# A minibinder against a Micromonospora FMN-binding protein

The binder covered a patch of the Micromonospora FMN-binding protein formed by two helical segments and their neighbouring loops, where tyrosines and glycines lay alongside a leucine and several charged side chains. Structures and changes in binding alike came from computation, and no experiment checked them.

Target: AGAGPTPGAGATSAAPGGSVRPSPKTSATPGAGSRGGTRTKPATAAPKPTTAAPRPATRTVTGPKVSYQYGSLQVRITLSGSRIVDATALGLPVGGQSGLRSDDVQARYSGTSGEVVATQSADLSTVSGATYTSDAYRQSLQAAIDRA

Starting binder (74 residues): QLELPADPADEELMDAFVAEVERLSGVSEAEFRRMADRIYSRVRAAARGRGERDRLLREEMARFWREFERRHLQ

The predicted pose of the binder on its target:
Amino acid sequence: AGAGPTPGAGATSAAPGGSVRPSPKTSATPGAGSRGGTRTKPATAAPKPTTAAPRPATRTVTGPKVSYQYGSLQVRITLSGSRIVDATALGLPVGGQSGLRSDDVQARYSGTSGEVVATQSADLSTVSGATYTSDAYRQSLQAAIDRA
Amino acid sequence: QLELPADPADEELMDAFVAEVERLSGVSEAEFRRMADRIYSRVRAAARGRGERDRLLREEMARFWREFERRHLQ
């Protein structure tokens, strides 16, 4: 269906479908005759294929909001396939002393080059002077990873 | 007698310090933190990296603390 939705019809819009199916489904329905390609069945097949480019689709997963002594945060990770390619914390305190600690934790863990992506896990080193913020990040991140 | 922590960005050290400031001076923790927040914010905005940030913070907080001591503890 390259010509796209225009085909839009082509592969895509055979509304009646019934009248013309590429695969003849004689008595043995393609199922029995199988679909072309061996298809392993993840429930979410639709998502990937519409993409352009050979670039794998990305998706985001956001962990729960975790409160700590100085505020709260939640971690969002971006994945390409099963690999984390970015992470960021949201909702951190941005002012005062806590803002400096938020900046330090964000700089060390987050980003496409931060410790989360480098280790692919929530097992991160504690940021000195920011123990509670580090713990909250790890907690939200672990939950995001578990849900991904 | 009370001395500013060597690292005024350290959350735990500053929490303990601010509580002691309230005990000794009567200035509430919230009020003290509002005064200090202007320094944290200025340094955060002005510095061009963590090393400069930490140096500026120590310098600016020390100056703020000396003035605070004069006005509220002596």

An early loop and helix 1 of the binder faced the target's Y70, Q97, R101 and G129 to T133. Helix 2 lay along target V94 to D103, and helix 3 reached target L100 and D104. Each step mutated the parent, the best design up to that point.

## Step 1: A9->I, E11->Q, Y40->S

Computed binding fell sharply with A9->I, E11->Q and Y40->S, and the complex could not be modelled reliably. Loop residue A9 had hydrogen-bonded through its backbone to target Q97 and R101. E11, in helix 1, had hydrogen-bonded to target G129 and T133, while Y40, in helix 2, covered target G96, Q97 and L100. Losing a charge and an aromatic ring together may have weakened both helices' hold.

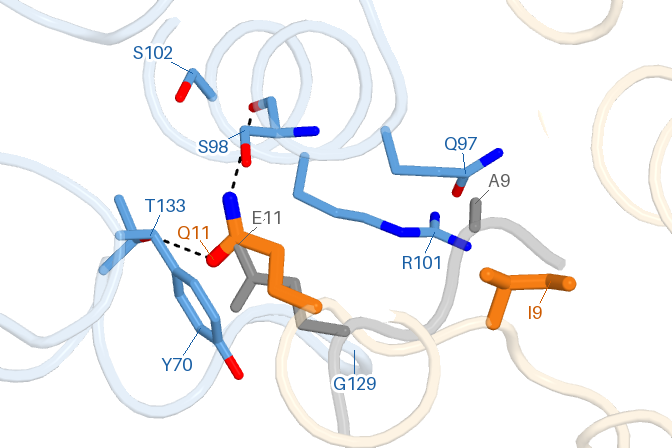
E11->Q and A9->I near target Y70, Q97, R101 and T133, with old side chains gray, new ones orange and target residues blue. The close-ups each come from a single predicted structure, whose polar contacts are dashed; the text follows the consensus of the predictions, so the two can differ.

## Step 2: E12->D, D37->K, R53->M

The variant with E12->D, D37->K and R53->M scored far below the parent, with no dependable placement. E12 had rested on target Y132, D37 on target G96, and R53 had formed a salt bridge from helix 3 to target D104. Methionine cannot make that bridge, and lysine reversed the charge at 37; either could have mattered.

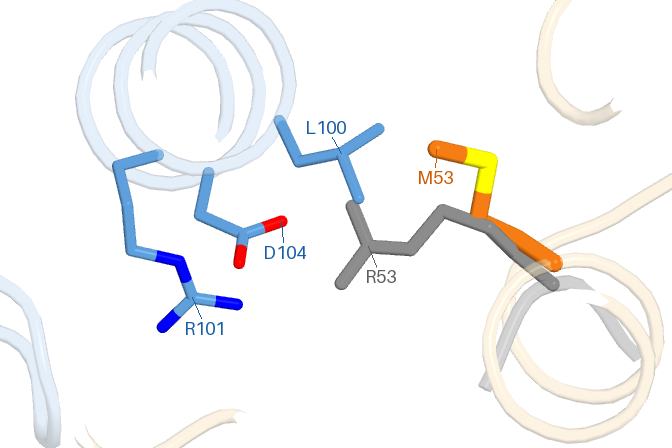
R53->M overlaid on the parent's pose, near target L100, R101 and D104.

## Step 3: E11->K, Y40->M, L57->M

Together, E11->K, Y40->M and L57->M were predicted to be severely damaging, leaving the binding mode uncertain. Lysine put a positive charge where E11 had lain against target R101, a plausible source of repulsion. Methionine replaced Y40's flat ring with a flexible chain. L57, in helix 3, had only grazed target L100.

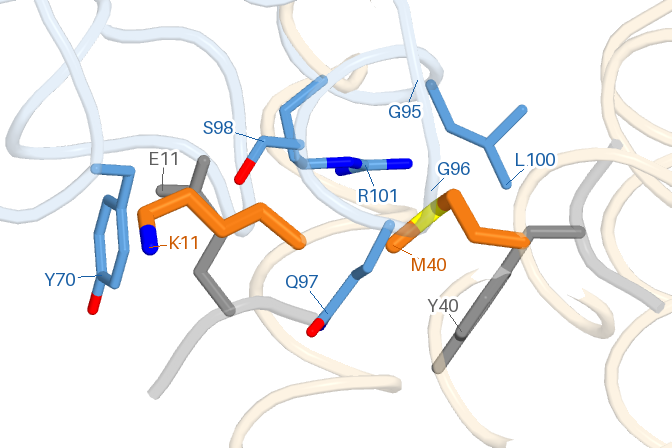
E11->K and Y40->M overlaid on the parent's pose, near target Y70, G96, Q97 and R101.

## Step 4: E12->A, M35->Q, S41->D

With E12->A, M35->Q and S41->D, computed binding rose greatly, and this design became the parent. In helix 2, S41 had just brushed target G96, whereas D41 hydrogen-bonded to its backbone, which glycine leaves unusually accessible. A12 kept only slight contact with target Y132, and position 35 had no lasting contact either way.

Elsewhere, binder D7 gained a salt bridge to target R101, E11 added backbone-mediated hydrogen bonds with target Y70 and T133, and Y40 left target L100. The binder may have settled into a better polar fit, though no single mutation could be credited.

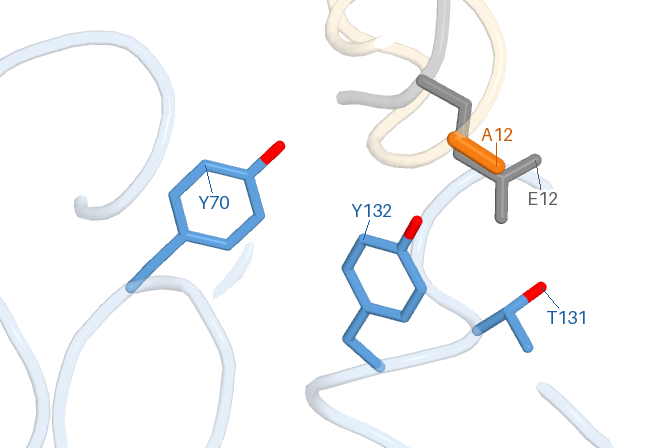
E12->A beside target Y70, T131 and Y132.

## Step 5: P8->F, A62->R, E69->R

P8->F, A62->R and E69->R were predicted to diminish binding greatly. None of these binder positions had held the target consistently, and F8 merely skimmed target Q97. However, the salt bridge from D7 to target R101 disappeared. Replacing the rigid proline next to D7 may have loosened the loop, although the new arginines in helix 3 could also have contributed.

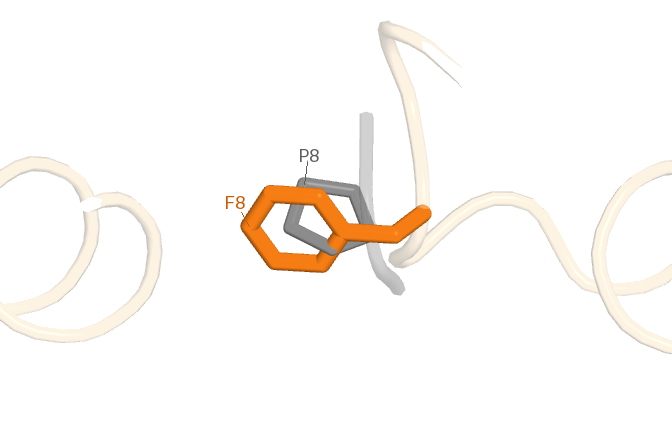
P8->F, with no target residue near enough to be drawn.

## Step 6: A9->I, D37->G, R44->H

Computed binding went far down after A9->I, D37->G and R44->H. I9 gained packing on target L100 and R101, but G37 lost the aspartate's hydrogen bond to the backbone of target Q97. In helix 2, R44 had bonded to the backbone of target V94 and paired with target D103; the shorter histidine kept a hydrogen bond to D103 but missed V94. D7's salt bridge also went. These losses apparently outweighed the gains, which included a salt bridge from E11 to target R101.

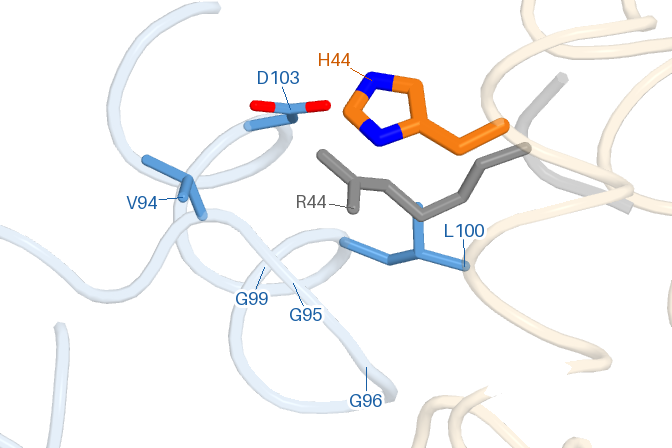
R44->H near target V94, G99, L100 and D103.

## Step 7: E11->V, D15->Q, R53->E

The combination of E11->V, D15->Q and R53->E scored far below the parent and yielded no trustworthy complex. E11 had hydrogen-bonded to the backbone of target T131, Y132 and T133, at the start of a helix, where exposed amides suit a carboxylate. Valine's side chain cannot accept such bonds. D15, in helix 1, had bonded to target Y70, and E53 would presumably repel target D104.

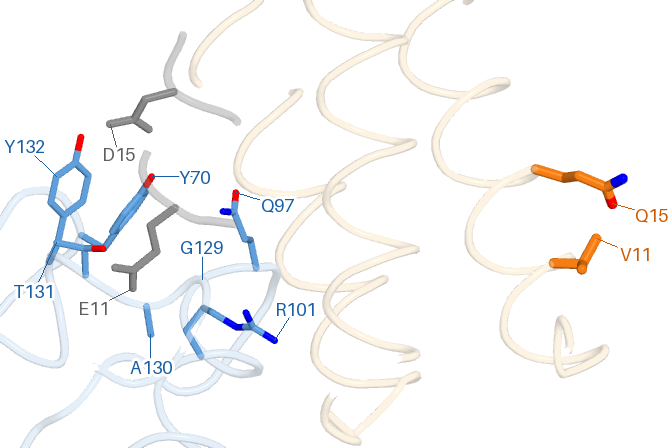
E11->V and D15->Q overlaid on the parent's pose, near target Y70, A130, T131 and Y132.

## Step 8: E29->R, R50->I, R58->E

E29->R, R50->I and R58->E were predicted to boost binding, and all were carried forward. R50, in helix 3, had formed a salt bridge with target D104, whereas I50 made no lasting contact. Positions 29 and 58 stayed off the interface. Binder D15 gained packing on target Y132, but the contacts did not clearly explain the improvement. R50's bridge was evidently dispensable here.

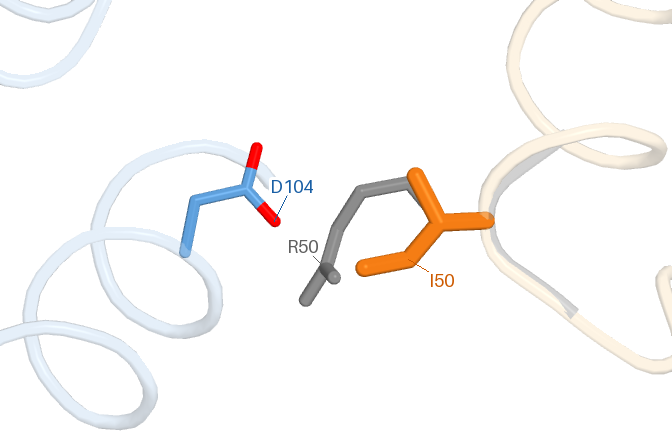
R50->I near target D104, with the old binder overlaid on the new pose.

## Step 9: E11->Y, D41->E, D54->R

A steep drop in computed binding followed E11->Y, D41->E and D54->R, and the pose became unreliable. Tyrosine was probably a poor fit for E11's polar site at target T131 to T133. E41 kept its charge but may have overshot the backbone of target G96. D54, in helix 3, had made no regular contact.

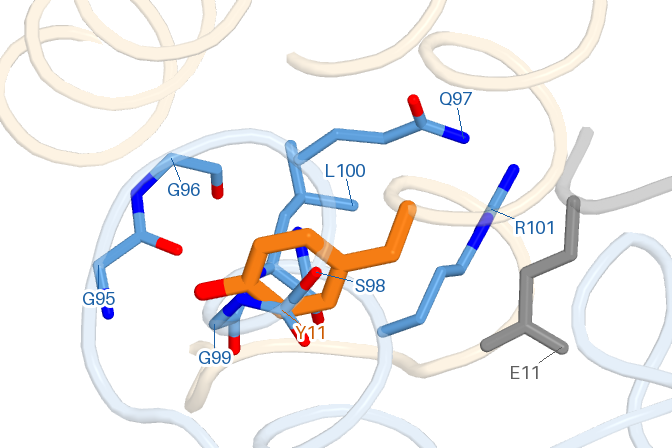
E11->Y overlaid on the parent's pose, near target G96, Q97, L100 and R101.

## Step 10: E11->P, A12->I, D15->N

E11->P, A12->I and D15->N were predicted to be highly damaging, with no convincing arrangement found. Proline lacks both E11's carboxylate and the amide hydrogen that probably served its backbone bond to target G129. By now A12 and D15 both rested on target Y132, with D15 also hydrogen-bonding to it, so added bulk and lost charge may have disturbed that side too.

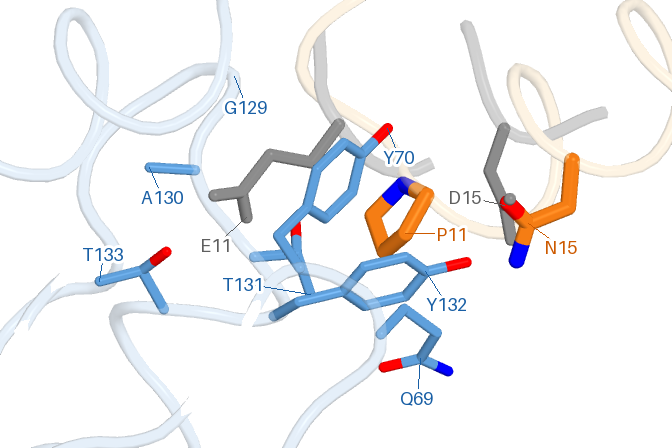
E11->P and D15->N overlaid on the parent's pose, near target Y70, G129 and Y132.

## Step 11: A12->N, D37->S, L57->P

Introducing A12->N, D37->S and L57->P sent computed binding far down and left the binder's position unresolved. Asparagine enlarged the small side chain against target Y132, and serine may have been too short for D37's bond to target Q97. Although L57 hardly met the target, proline there could have broken helix 3.

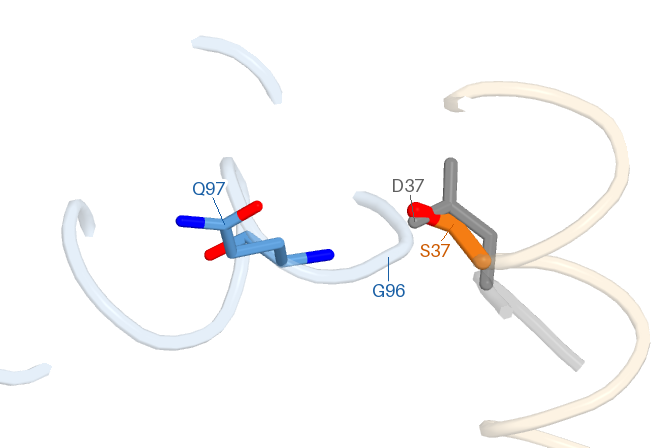
D37->S overlaid on the parent's pose, near target G96 and Q97.

## Step 12: D10->E, R48->S, R53->L

The design carrying D10->E, R48->S and R53->L scored well below the parent, a large loss with no credible docking. Loop residue D10 had lain against target G129, and R48, in a later loop, had no persistent contact. Leucine might preserve R53's packing on target L100 but could not pair with target D104, again suggesting a role for that charge.

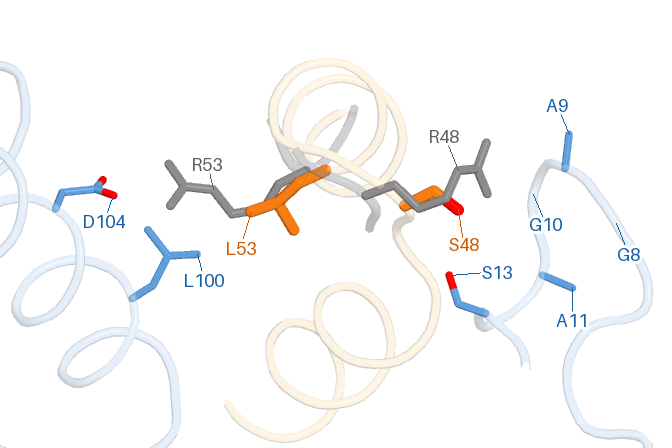
R53->L and R48->S overlaid on the parent's pose, near the target's L100, D104 and G8 to A11.

## Step 13: D10->A, E11->Y, L57->Y

D10->A, E11->Y and L57->Y were predicted to diminish binding drastically, and no clear pose emerged. The binder lost adjacent acids facing target G129 to T133 and gained a bulky ring near target L100. Tyrosine at 11 was shared with step 9, making it a natural suspect.

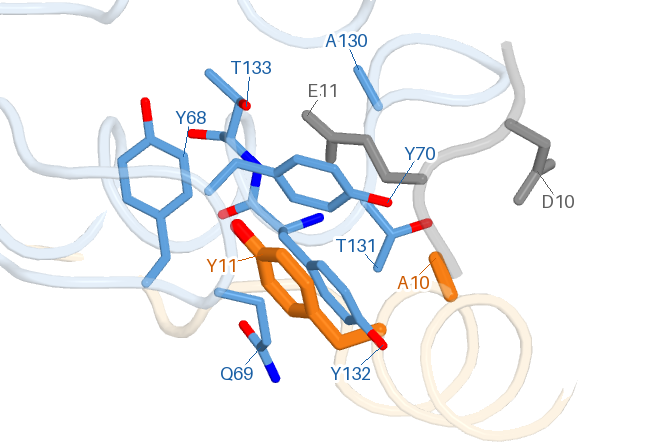
E11->Y and D10->A overlaid on the parent's pose, near target Y70, A130, Y132 and T133.

## Step 14: E11->S, M14->A, D37->G

Computed binding plunged with E11->S, M14->A and D37->G, leaving the complex ill-defined. Every side chain shrank. Serine probably could not span E11's hydrogen-bond network, while M14, in helix 1, and D37 had both touched target Q97, so trimming them likely left it poorly supported.

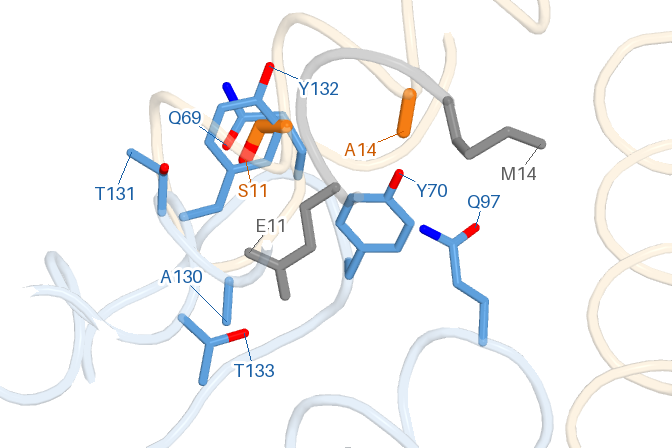
E11->S and M14->A overlaid on the parent's pose, near target Y70, Q97 and T133.

## Step 15: D15->V, D37->F, R53->N

With D15->V, D37->F and R53->N, the binder scored far below the parent and could not be placed with confidence. Hydrophobic side chains could not reproduce D15's hydrogen bond to target Y132 or D37's to target Q97. The short, neutral N53 offered no salt bridge to target D104.

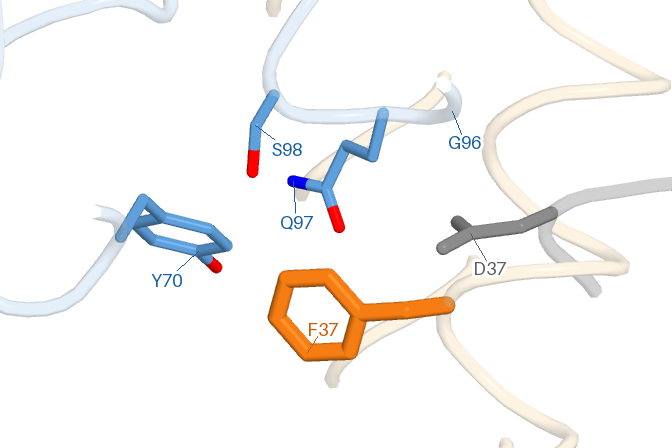
D37->F overlaid on the parent's pose, near target Y70, G96 and Q97.

## Step 16: D7->K, E11->D, D41->Y

D7->K, E11->D and D41->Y were predicted to be very damaging, and the modelled pose was doubtful. K7 reversed the charge that had paired with target R101, and Y41 put a large ring where aspartate had bonded to target G96. D11 kept the acid with less reach, though its own effect could not be separated.

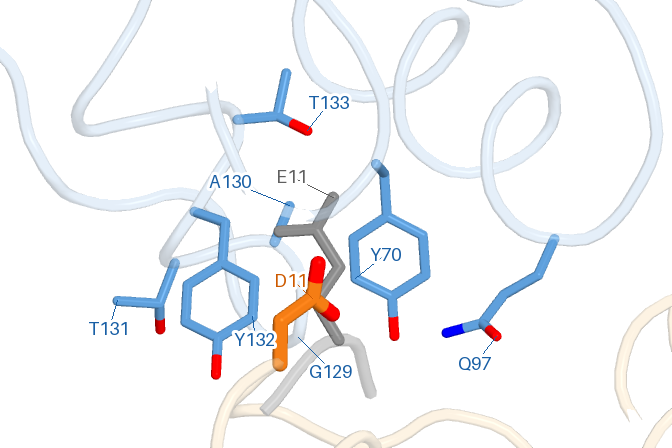
E11->D overlaid on the parent's pose, near target Y70 and G129 to T133.

## Step 17: Y40->I, R44->E, L57->A

After Y40->I, R44->E and L57->A, computed binding dropped heavily, with no well-supported complex. R44 had hydrogen-bonded to the backbone of target V94 and G99 and paired with target D103. Glutamate cannot donate those bonds and would likely repel D103. Isoleucine lacked Y40's flat face for target G96 and Q97, while A57 shortened a marginal contact residue.

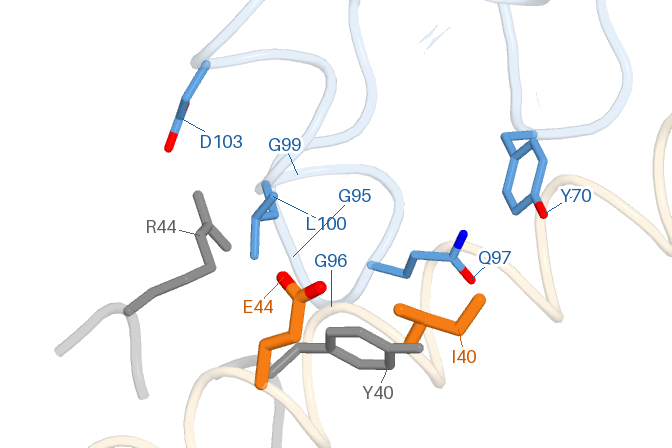
R44->E and Y40->I overlaid on the parent's pose, near target G96, Q97, G99 and D103.

## Step 18: M14->E, D37->S, I50->A

The M14->E, D37->S and I50->A variant scored far below the parent. E14 exchanged methionine's packing on target Q97 for packing and a hydrogen bond with target Y70, to which D15 also gained a bond. S37 lost the bond to Q97 and scarcely reached target G96, and position 50 remained out of contact. New bonds to Y70 seemingly did not make up for releasing Q97.

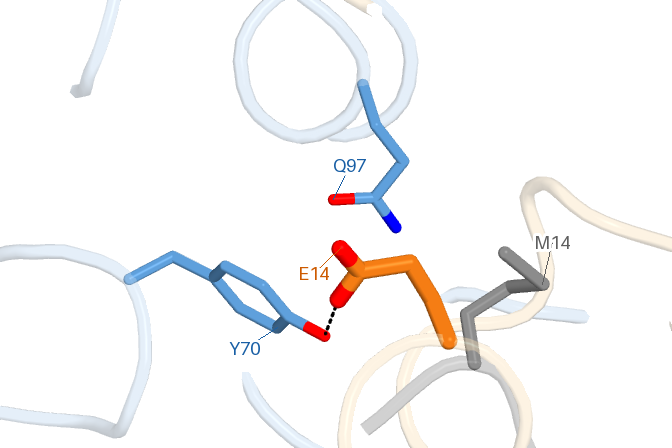
M14->E near target Y70 and Q97.

## The final design and what the target wants

The best design came from step 8. It carried E12->A, E29->R, M35->Q, S41->D, R50->I and R58->E, and its computed binding was far above the start's, with a confidently modelled interface.

Final binder: QLELPADPADEALMDAFVAEVERLSGVSRAEFRRQADRIYDRVRAAARGIGERDRLLEEEMARFWREFERRHLQ

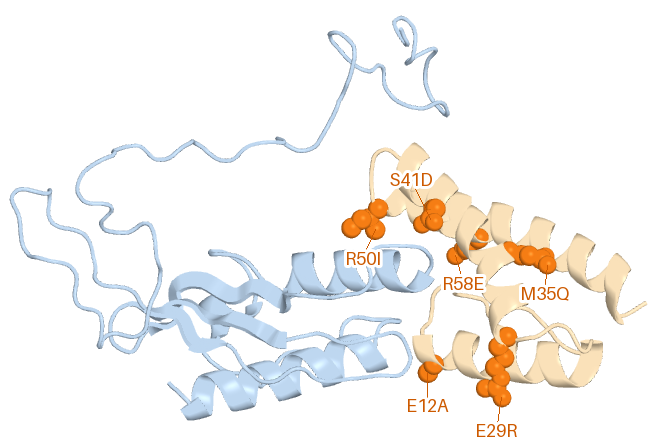
The whole final complex, with the target pale blue, the binder pale orange and side chains changed from the start as orange spheres.

Because mutations always came in groups, the preferences at individual positions remain inferences. The predictions favor glutamate at binder position 11, reaching the backbone of target T131 to T133; every variant that replaced it scored far lower. Nearby, they favor a small residue at 12 and aspartate at 15 against target Y132, and an acid at 7 for target R101.

Around target G96 and Q97, they favor aspartates at binder positions 37 and 41 for backbone hydrogen bonds, with M14 and the Y40 ring for packing. Long, positive arginines at 44 and 53 suit target D103 and D104 while resting on target L100, whereas position 50 needs no charge.

The predictions argue against reversing the charges in these salt bridges, trading backbone-binding side chains for shorter or hydrophobic ones, and giving up contact with target Q97. They also suggest caution over replacing the binder's P8 or putting proline into its helices.